A Helical Minibinder Against a PIN Domain Protein

The target is a PIN domain-containing protein from the Terrabacteria group, possibly a single domain of the full protein.

Target sequence: MRNKLRYVVDTNVIISALLFETSKPAKVFKYALKNGEILLSVELLEELNNVLRREKFNRYVTSEEREEFLETLVDRAILVEITEEVKVCRDPKDDRILELAISGRADYIISGDRDLLVLNPFRGVKVVTAEEFLQTVQTEQLNE

Starting binder sequence: SKEEILRALLKELEDLFQEFLAVGSKYIAASKKGNAAKRAATVKRLLILYAKIKSLFQQIKEVEQ

Modelled complex:
Amino acid sequence: MRNKLRYVVDTNVIISALLFETSKPAKVFKYALKNGEILLSVELLEELNNVLRREKFNRYVTSEEREEFLETLVDRAILVEITEEVKVCRDPKDDRILELAISGRADYIISGDRDLLVLNPFRGVKVVTAEEFLQTVQTEQLNE
Amino acid sequence: SKEEILRALLKELEDLFQEFLAVGSKYIAASKKGNAAKRAATVKRLLILYAKIKSLFQQIKEVEQ
């Protein structure tokens, strides 16, 4: 039996998946939940909660929808304790994505952030955009 | 009633999730200050809350069936 692949999805990709159900971020997020394991840290969850509670998102989602999304994410994801410290990025928030990926032995980081993408591969972890990942999935499904 | 049971479970889930987030903030603050004892205590509390949240989701699924 094959092991499921492990994914780290950065904050902006998760938010795009929540806000835009037919977007490429949403497709990757659904694919990872169905076919793999999404990794979550307390740090990432706190960042998501802080961002989603900003008043500008009230016009897109209710507070109940935000809570349900975060609760579902916690239920479906694998909670990882950060055991490795990484200090390579200019923005410390990007280092937290890398720390999660290493601590959780991720196969992929899904991100649109150039500062993360230029590190591909980072210690064996593939760093790709949602679009790049989906092109890989489409090729494999056509060969079936 | 089934509806009353479900409302109580969903309320408990909301409360647990809010506590999980609150303890998570304390964990992050302790990590930034280098307070190893506080960090370790909050990790233990987070793991307990995480298990309770997953169990509660399972209970909710069972009631809904």

The site on the target combines nonpolar residues (Val42, Leu45, Leu70, Val74, Leu79) with many acidic ones (Glu43, Glu46, Glu67, Glu71, Asp75, Glu81). Most of it is helical, but Ala77 and Leu79 through Ile82 lie in loop regions.

The 65-residue binder meets this surface with two helices. The first lays Phe17, Phe20, Leu21, Tyr27 and Ile28 across the target's helices. The second reaches the target's loop through Arg39, Val43 and Tyr50, and target Asp75 through Lys54, Phe57 and Lys61.

All complexes here are models, and all binding outcomes are predicted from them rather than measured. Each variant swaps one or two binder residues in the incumbent, the best design so far, and is judged against it.

1. Phe57 to Asn yields a binder predicted to grip the target about as firmly as the starting design, which stays the incumbent. The ring lies against target Glu71 and Asp75, whereas the amide touches only Asp75 and hydrogen-bonds to it. Binder Tyr27 gains a hydrogen bond to target Glu43 while binder Lys61 loses its salt bridge to Asp75, so gains and losses may cancel.

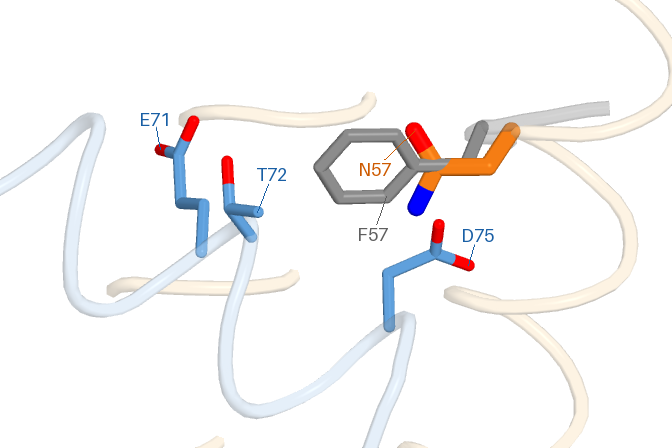
Phe57 to Asn, with the old side chain gray, the new one orange, and target Glu71, Thr72 and Asp75 blue. These views use one predicted model apiece and draw its polar contacts as dashes; the description keeps to bonds found in a majority of the models.

2. With Glu14 swapped to Ser in the first helix, predicted binding is greatly improved. Glutamate only grazes target Glu67 and Glu71, while serine hydrogen-bonds to Glu67. The likely benefit is that a small neutral donor replaces a negative charge beside two acids. Binder Phe57 also reaches target Thr72, although Phe17 leaves target Val74 and the Lys61 salt bridge is lost. This variant becomes the incumbent.

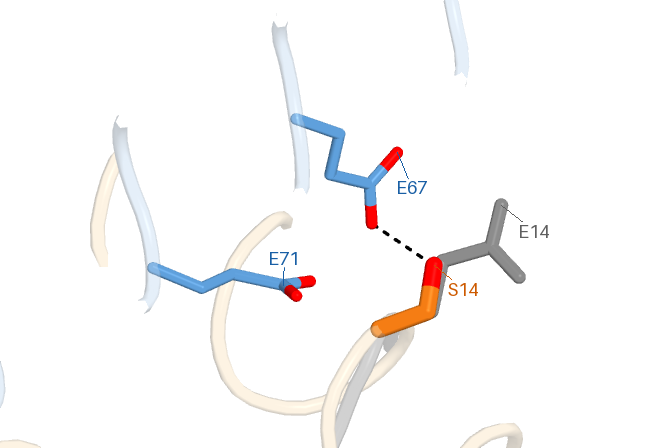
Glu14 to Ser, beside target Glu67 and Glu71.

3. The variant with Tyr50 changed to Lys has a higher predicted affinity than the incumbent. Both side chains rest on target Val74 and Leu79, but tyrosine hydrogen-bonds to the target backbone at Ala77, and lysine at Val74, Asp75 and Ala77. An ammonium group plausibly suits the carbonyls exposed where this target helix ends. Binder Phe17 and Phe20 also gain contact with Val74, and Lys50 is carried forward.

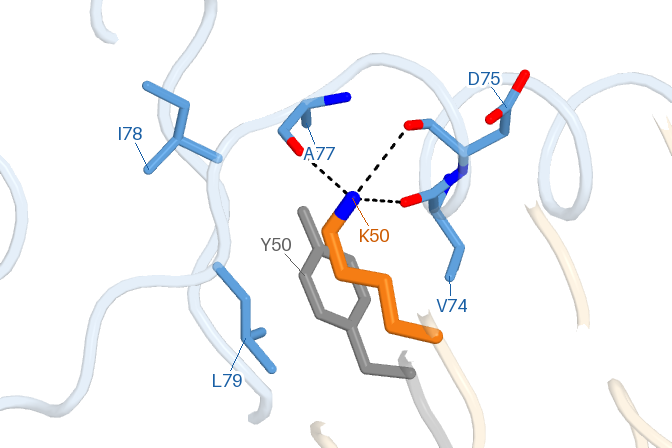
Tyr50 to Lys, with target Val74, Asp75, Ala77 and Leu79.

4. For the Arg39 to Val variant, computed affinity declines sharply. Arginine lies along target Glu81, forms a salt bridge with it and hydrogen-bonds to the backbone of target Ile82. Valine, short and uncharged, scarcely reaches Glu81, which probably leaves this end of the second helix unanchored. Arg39 stays.

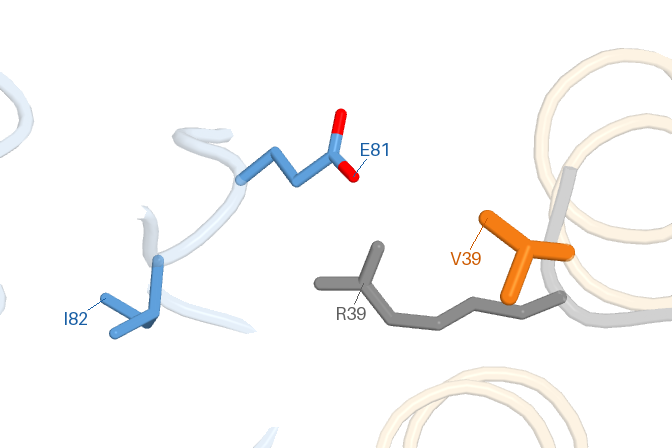
Arg39 to Val, with target Glu81 and Ile82.

5. Leu47 to Ser, in the second helix, yields a binder expected to hold the target far less firmly. Leucine only brushes target Leu79, and the variant cannot be placed reliably, so contacts do not explain the loss. Leucine may support the helix or its nonpolar neighbors, and it is retained.

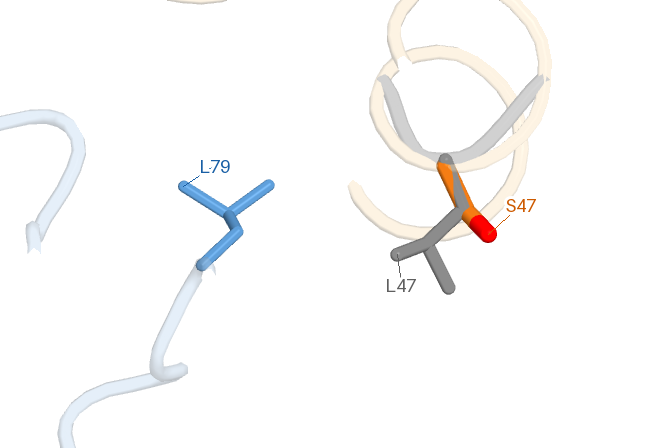
Leu47 to Ser near target Leu79, with the variant laid onto the earlier design's pose.

6. Under Phe57 to His, modeled binding is preserved. The imidazole keeps contact with target Glu71 and Asp75, gives up Thr72 and hydrogen-bonds to Asp75. A polar ring seems to serve about as well as a nonpolar one, and the incumbent stands.

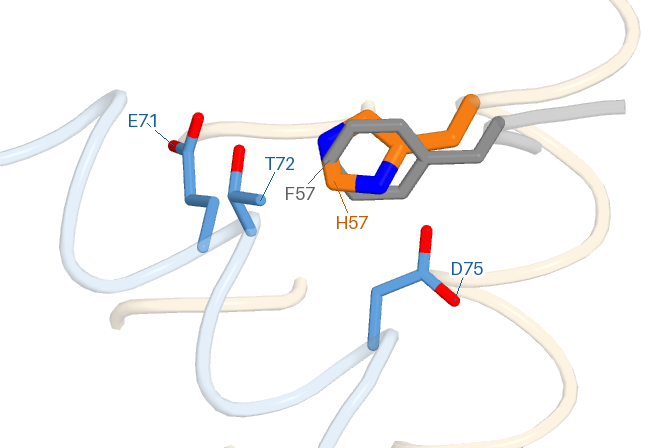
Phe57 to His, with target Glu71, Thr72 and Asp75.

7. The variant pairing Leu16 to Thr with Val43 to Trp has a higher predicted affinity. Position 16, in the first helix, makes no lasting target contact with either side chain. At binder position 43, valine touches only target Glu81, whereas the broad indole covers Leu79, Val80 and Glu81. Binder Ile53 also meets target Asp75. Wider coverage of the loop may help, but neither swap is tested alone. Both enter the incumbent.

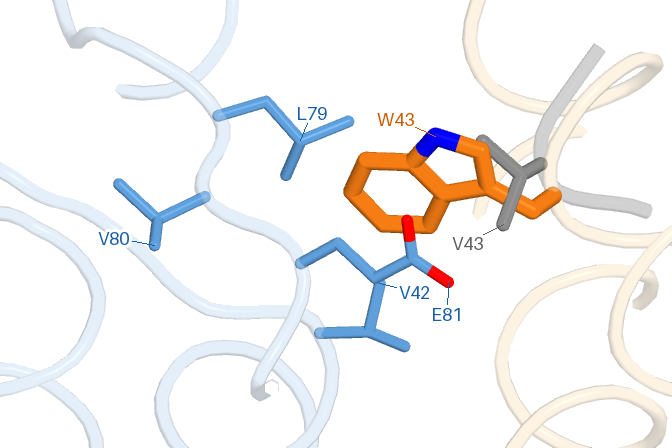
Val43 to Trp, with target Val42, Leu79, Val80 and Glu81.

8. For Phe57 to Val, predicted affinity holds steady. The smaller side chain loses target Glu71 and Thr72 and keeps only Asp75, suggesting that the ring's extra reach contributes little. The swap is not adopted.

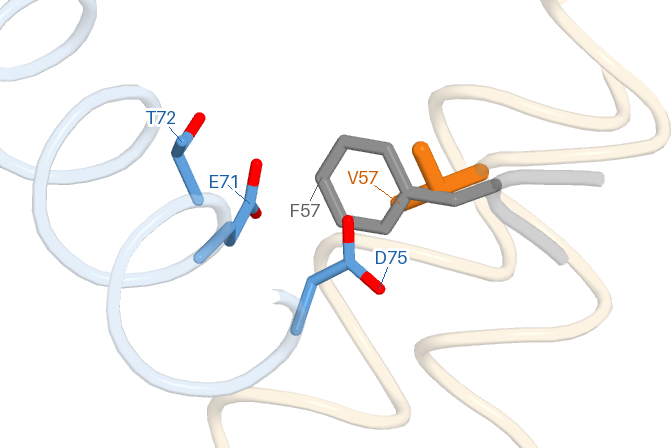
Phe57 to Val, with target Glu71, Thr72 and Asp75.

9. Lys54 to Met together with Phe57 to Asn gives a binder modeled to grip about as firmly as the incumbent. Methionine replaces lysine's salt bridge and backbone hydrogen bond at target Asp75 with simple contact. Asparagine gives up target Thr72 but hydrogen-bonds to Glu71 and Asp75, perhaps compensating. Neither swap is kept.

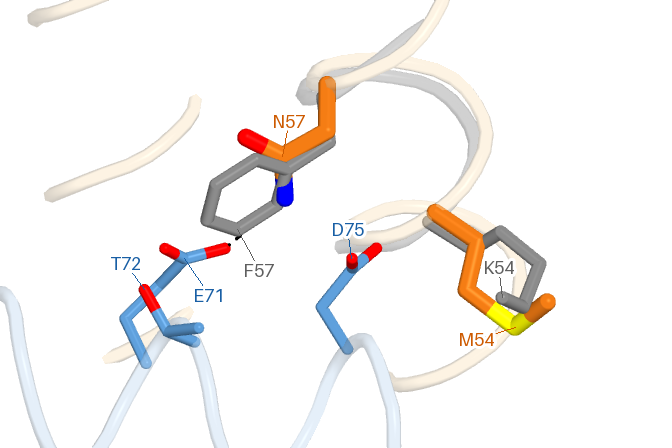
Lys54 to Met and Phe57 to Asn, with target Glu71, Thr72 and Asp75.

10. With Gln18 to Asn and Val63 to Ala, predicted binding is preserved. In the first helix, glutamine hardly meets target Glu67, while the shorter amide hydrogen-bonds to it. Position 63, near the binder's C-terminus, has no stable target contact in either form. The pair brings no evident advantage, and the incumbent remains.

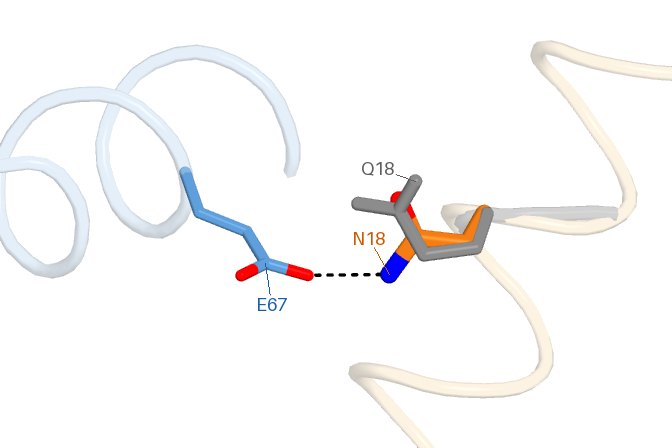
Gln18 to Asn, beside target Glu67.

11. The Lys54 to Thr variant has a computed affinity similar to the incumbent's. A hydrogen bond from threonine to target Asp75 replaces lysine's salt bridge and backbone bond. As in variant 9, a positive charge here appears dispensable, though Lys54 stays.

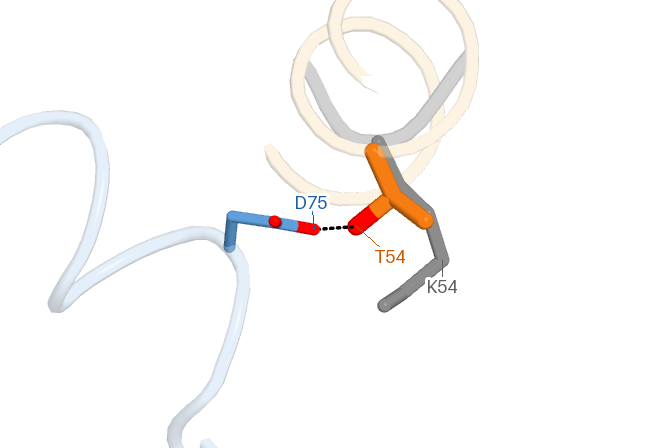
Lys54 to Thr, beside target Asp75.

12. For Phe17 to Arg combined with Trp43 to Lys, predicted affinity falls steeply. In the incumbent, Phe17 sits among target Glu67, Leu70, Glu71 and Val74, and Trp43 covers the target loop. The variant has no trustworthy placement, so its contacts are unknown. Positive charges apparently cannot replace both aromatic surfaces, even at an acidic site, but the loss cannot be assigned to either swap. Both are discarded.

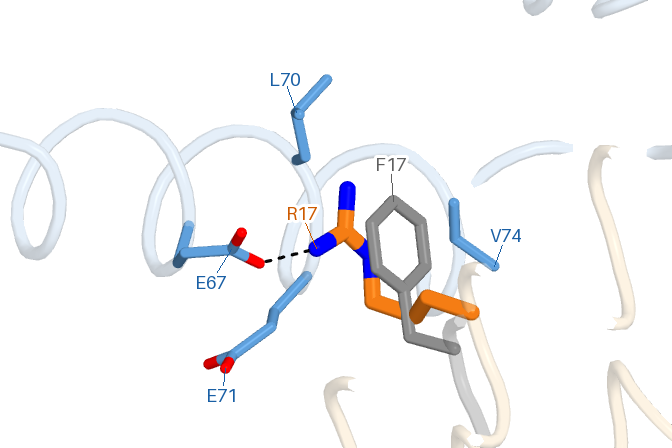
Phe17 to Arg, with target Glu67, Leu70, Glu71 and Val74.

13. Phe20 to Asn yields a binder predicted to hold on about as firmly. The ring contacts target Leu45, Val74 and Leu79, whereas asparagine merely skims the first two. New contacts from binder Leu21 to target Asn49, Ile53 to target Val74 and Gln18 to target Glu67 may offset the lost nonpolar surface. The incumbent is unchanged.

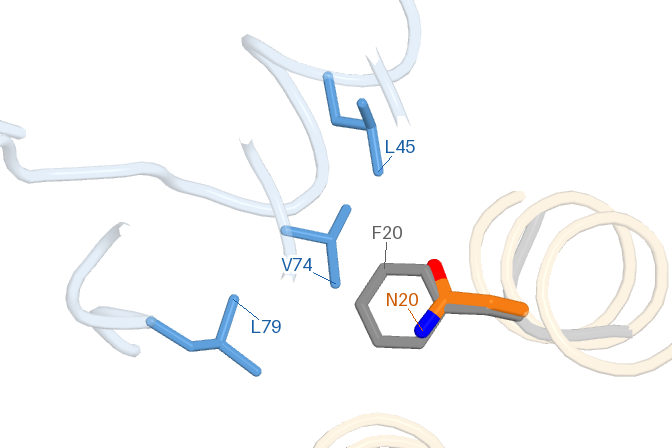
Phe20 to Asn, with target Leu45, Val74 and Leu79.

14. Under Ile28 to Leu, modeled binding is maintained. Both isomers fit against target Val42, Glu43 and Glu46, so the position of the branch seems unimportant. Ile28 remains.

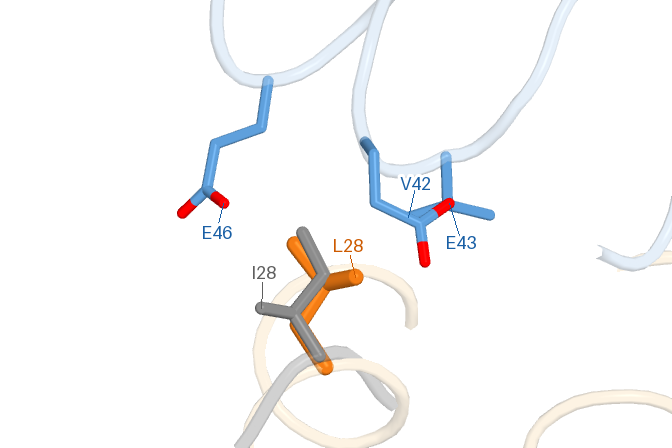
Ile28 to Leu, with target Val42, Glu43 and Glu46.

15. The Phe57 to Leu variant is similar to the incumbent in predicted affinity. Like valine, leucine retains target Asp75 but not Glu71 or Thr72, again implying that an aromatic ring is optional here. The swap is not carried forward.

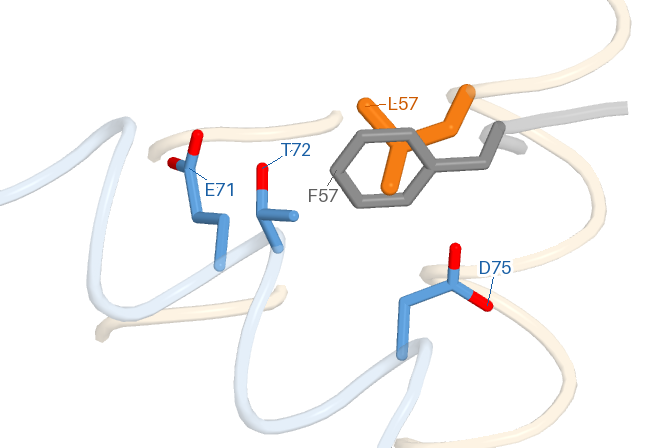
Phe57 to Leu, with target Glu71, Thr72 and Asp75.

16. For Trp43 to Met, computed affinity holds steady. Methionine touches target Glu81 but gives up Leu79 and Val80, which cautions against crediting the gain in variant 7 to those particular contacts. Trp43 stays.

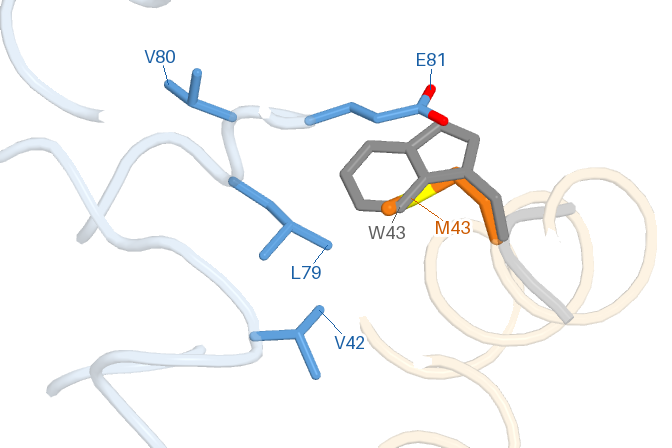
Trp43 to Met, with target Val42, Leu79, Val80 and Glu81.

17. Ile53 to Trp, in the second helix, yields a binder predicted to grip far less firmly. Isoleucine rests against target Asp75, while tryptophan lies on Glu71 and Val74. Binder Phe17 loses Val74, and Phe57 loses target Thr72, suggesting that the indole crowds an already occupied surface. Ile53 is kept.

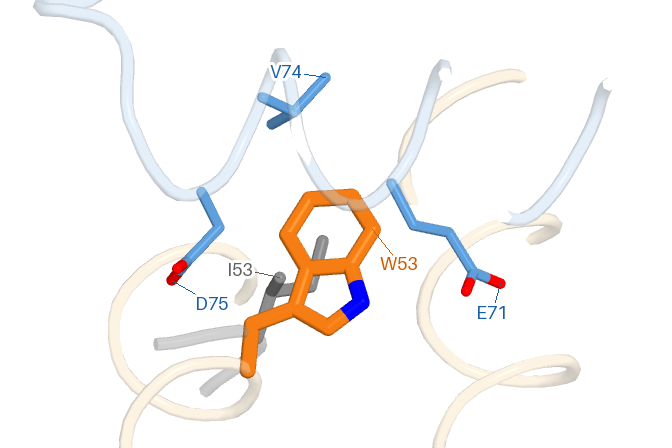
Ile53 to Trp, with target Glu71, Val74 and Asp75.

18. With Ile28 to Arg and Lys50 to Met, predicted binding is impaired. Arginine keeps isoleucine's contacts and adds a salt bridge to target Glu46. Methionine lies against target Val74 and Leu79 but cannot make lysine's hydrogen bonds to the backbone, and binder Lys54 loses its salt bridge to target Asp75. The missing backbone bonds are a plausible cause, consistent with variant 3, although the swaps are not separated. Neither is adopted.

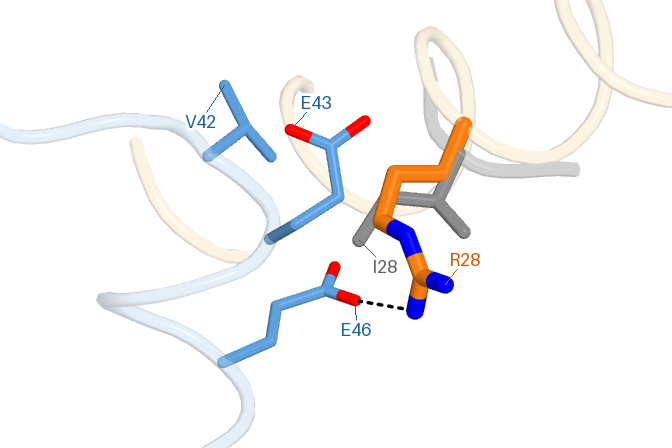
Ile28 to Arg, with target Val42, Glu43 and Glu46.

19. The Phe57 to Arg variant has a predicted affinity close to the incumbent's. Arginine leaves target Glu71, hydrogen-bonds to Thr72 and forms a salt bridge with Asp75. Binder Arg39 and Ile53 lose some packing, which may offset the new bonds. The incumbent stands.

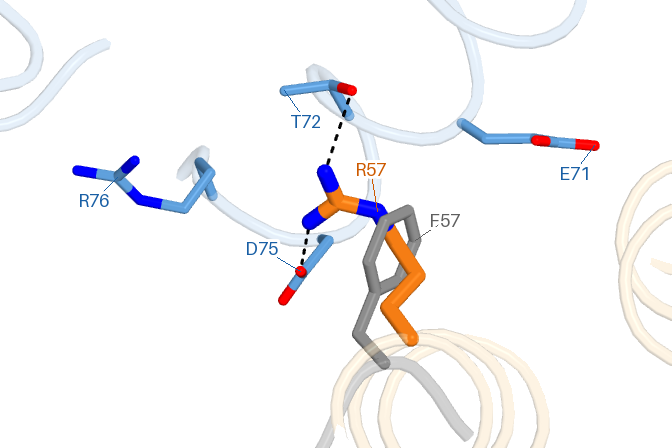
Phe57 to Arg, with target Glu71, Thr72, Asp75 and Arg76.

The best design overall is variant 7, which carries Glu14 to Ser, Leu16 to Thr, Val43 to Trp and Tyr50 to Lys. Its interface is modeled with confidence, and it is predicted to bind far better than the starting design.

Final binder sequence: SKEEILRALLKELSDTFQEFLAVGSKYIAASKKGNAAKRAATWKRLLILKAKIKSLFQQIKEVEQ

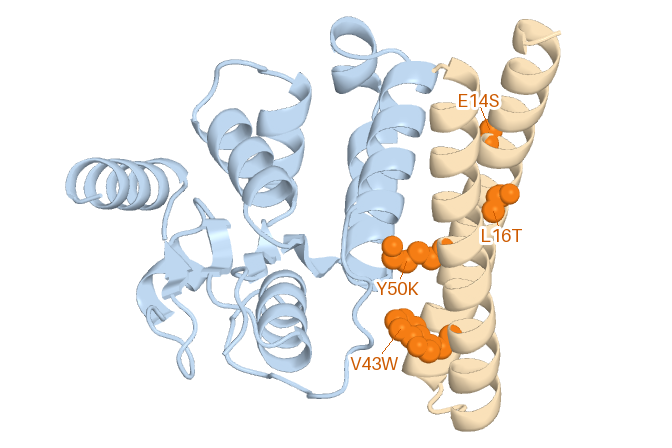
The final complex, with the target pale blue, the binder pale orange and side chains that differ from the start as orange spheres.

The predictions favor a binder that covers the target's nonpolar patch and places hydrogen-bond donors precisely around it. Binder position 14 does much better with a small neutral donor than with an acid facing target Glu67 and Glu71. Position 39 favors arginine, long and positive enough to engage target Glu81 and the Ile82 backbone. Position 50 favors lysine, which reaches the backbone at the end of the target helix.

Among the binder's nonpolar residues, the predictions support keeping Leu47 and a modestly sized Ile53, along with Phe17 and either tryptophan or methionine at 43, although the evidence for Phe17 comes from a double swap. Position 57 accepts every replacement tried, and positions 18, 20, 28 and 54 show some latitude. The changes to avoid are an acid at 14, a short nonpolar residue at 39, serine at 47, great bulk at 53, positive charges at both 17 and 43, and probably the loss of a donor at 50. An added hydrogen bond or salt bridge to this acidic surface is not by itself enough to improve predicted binding.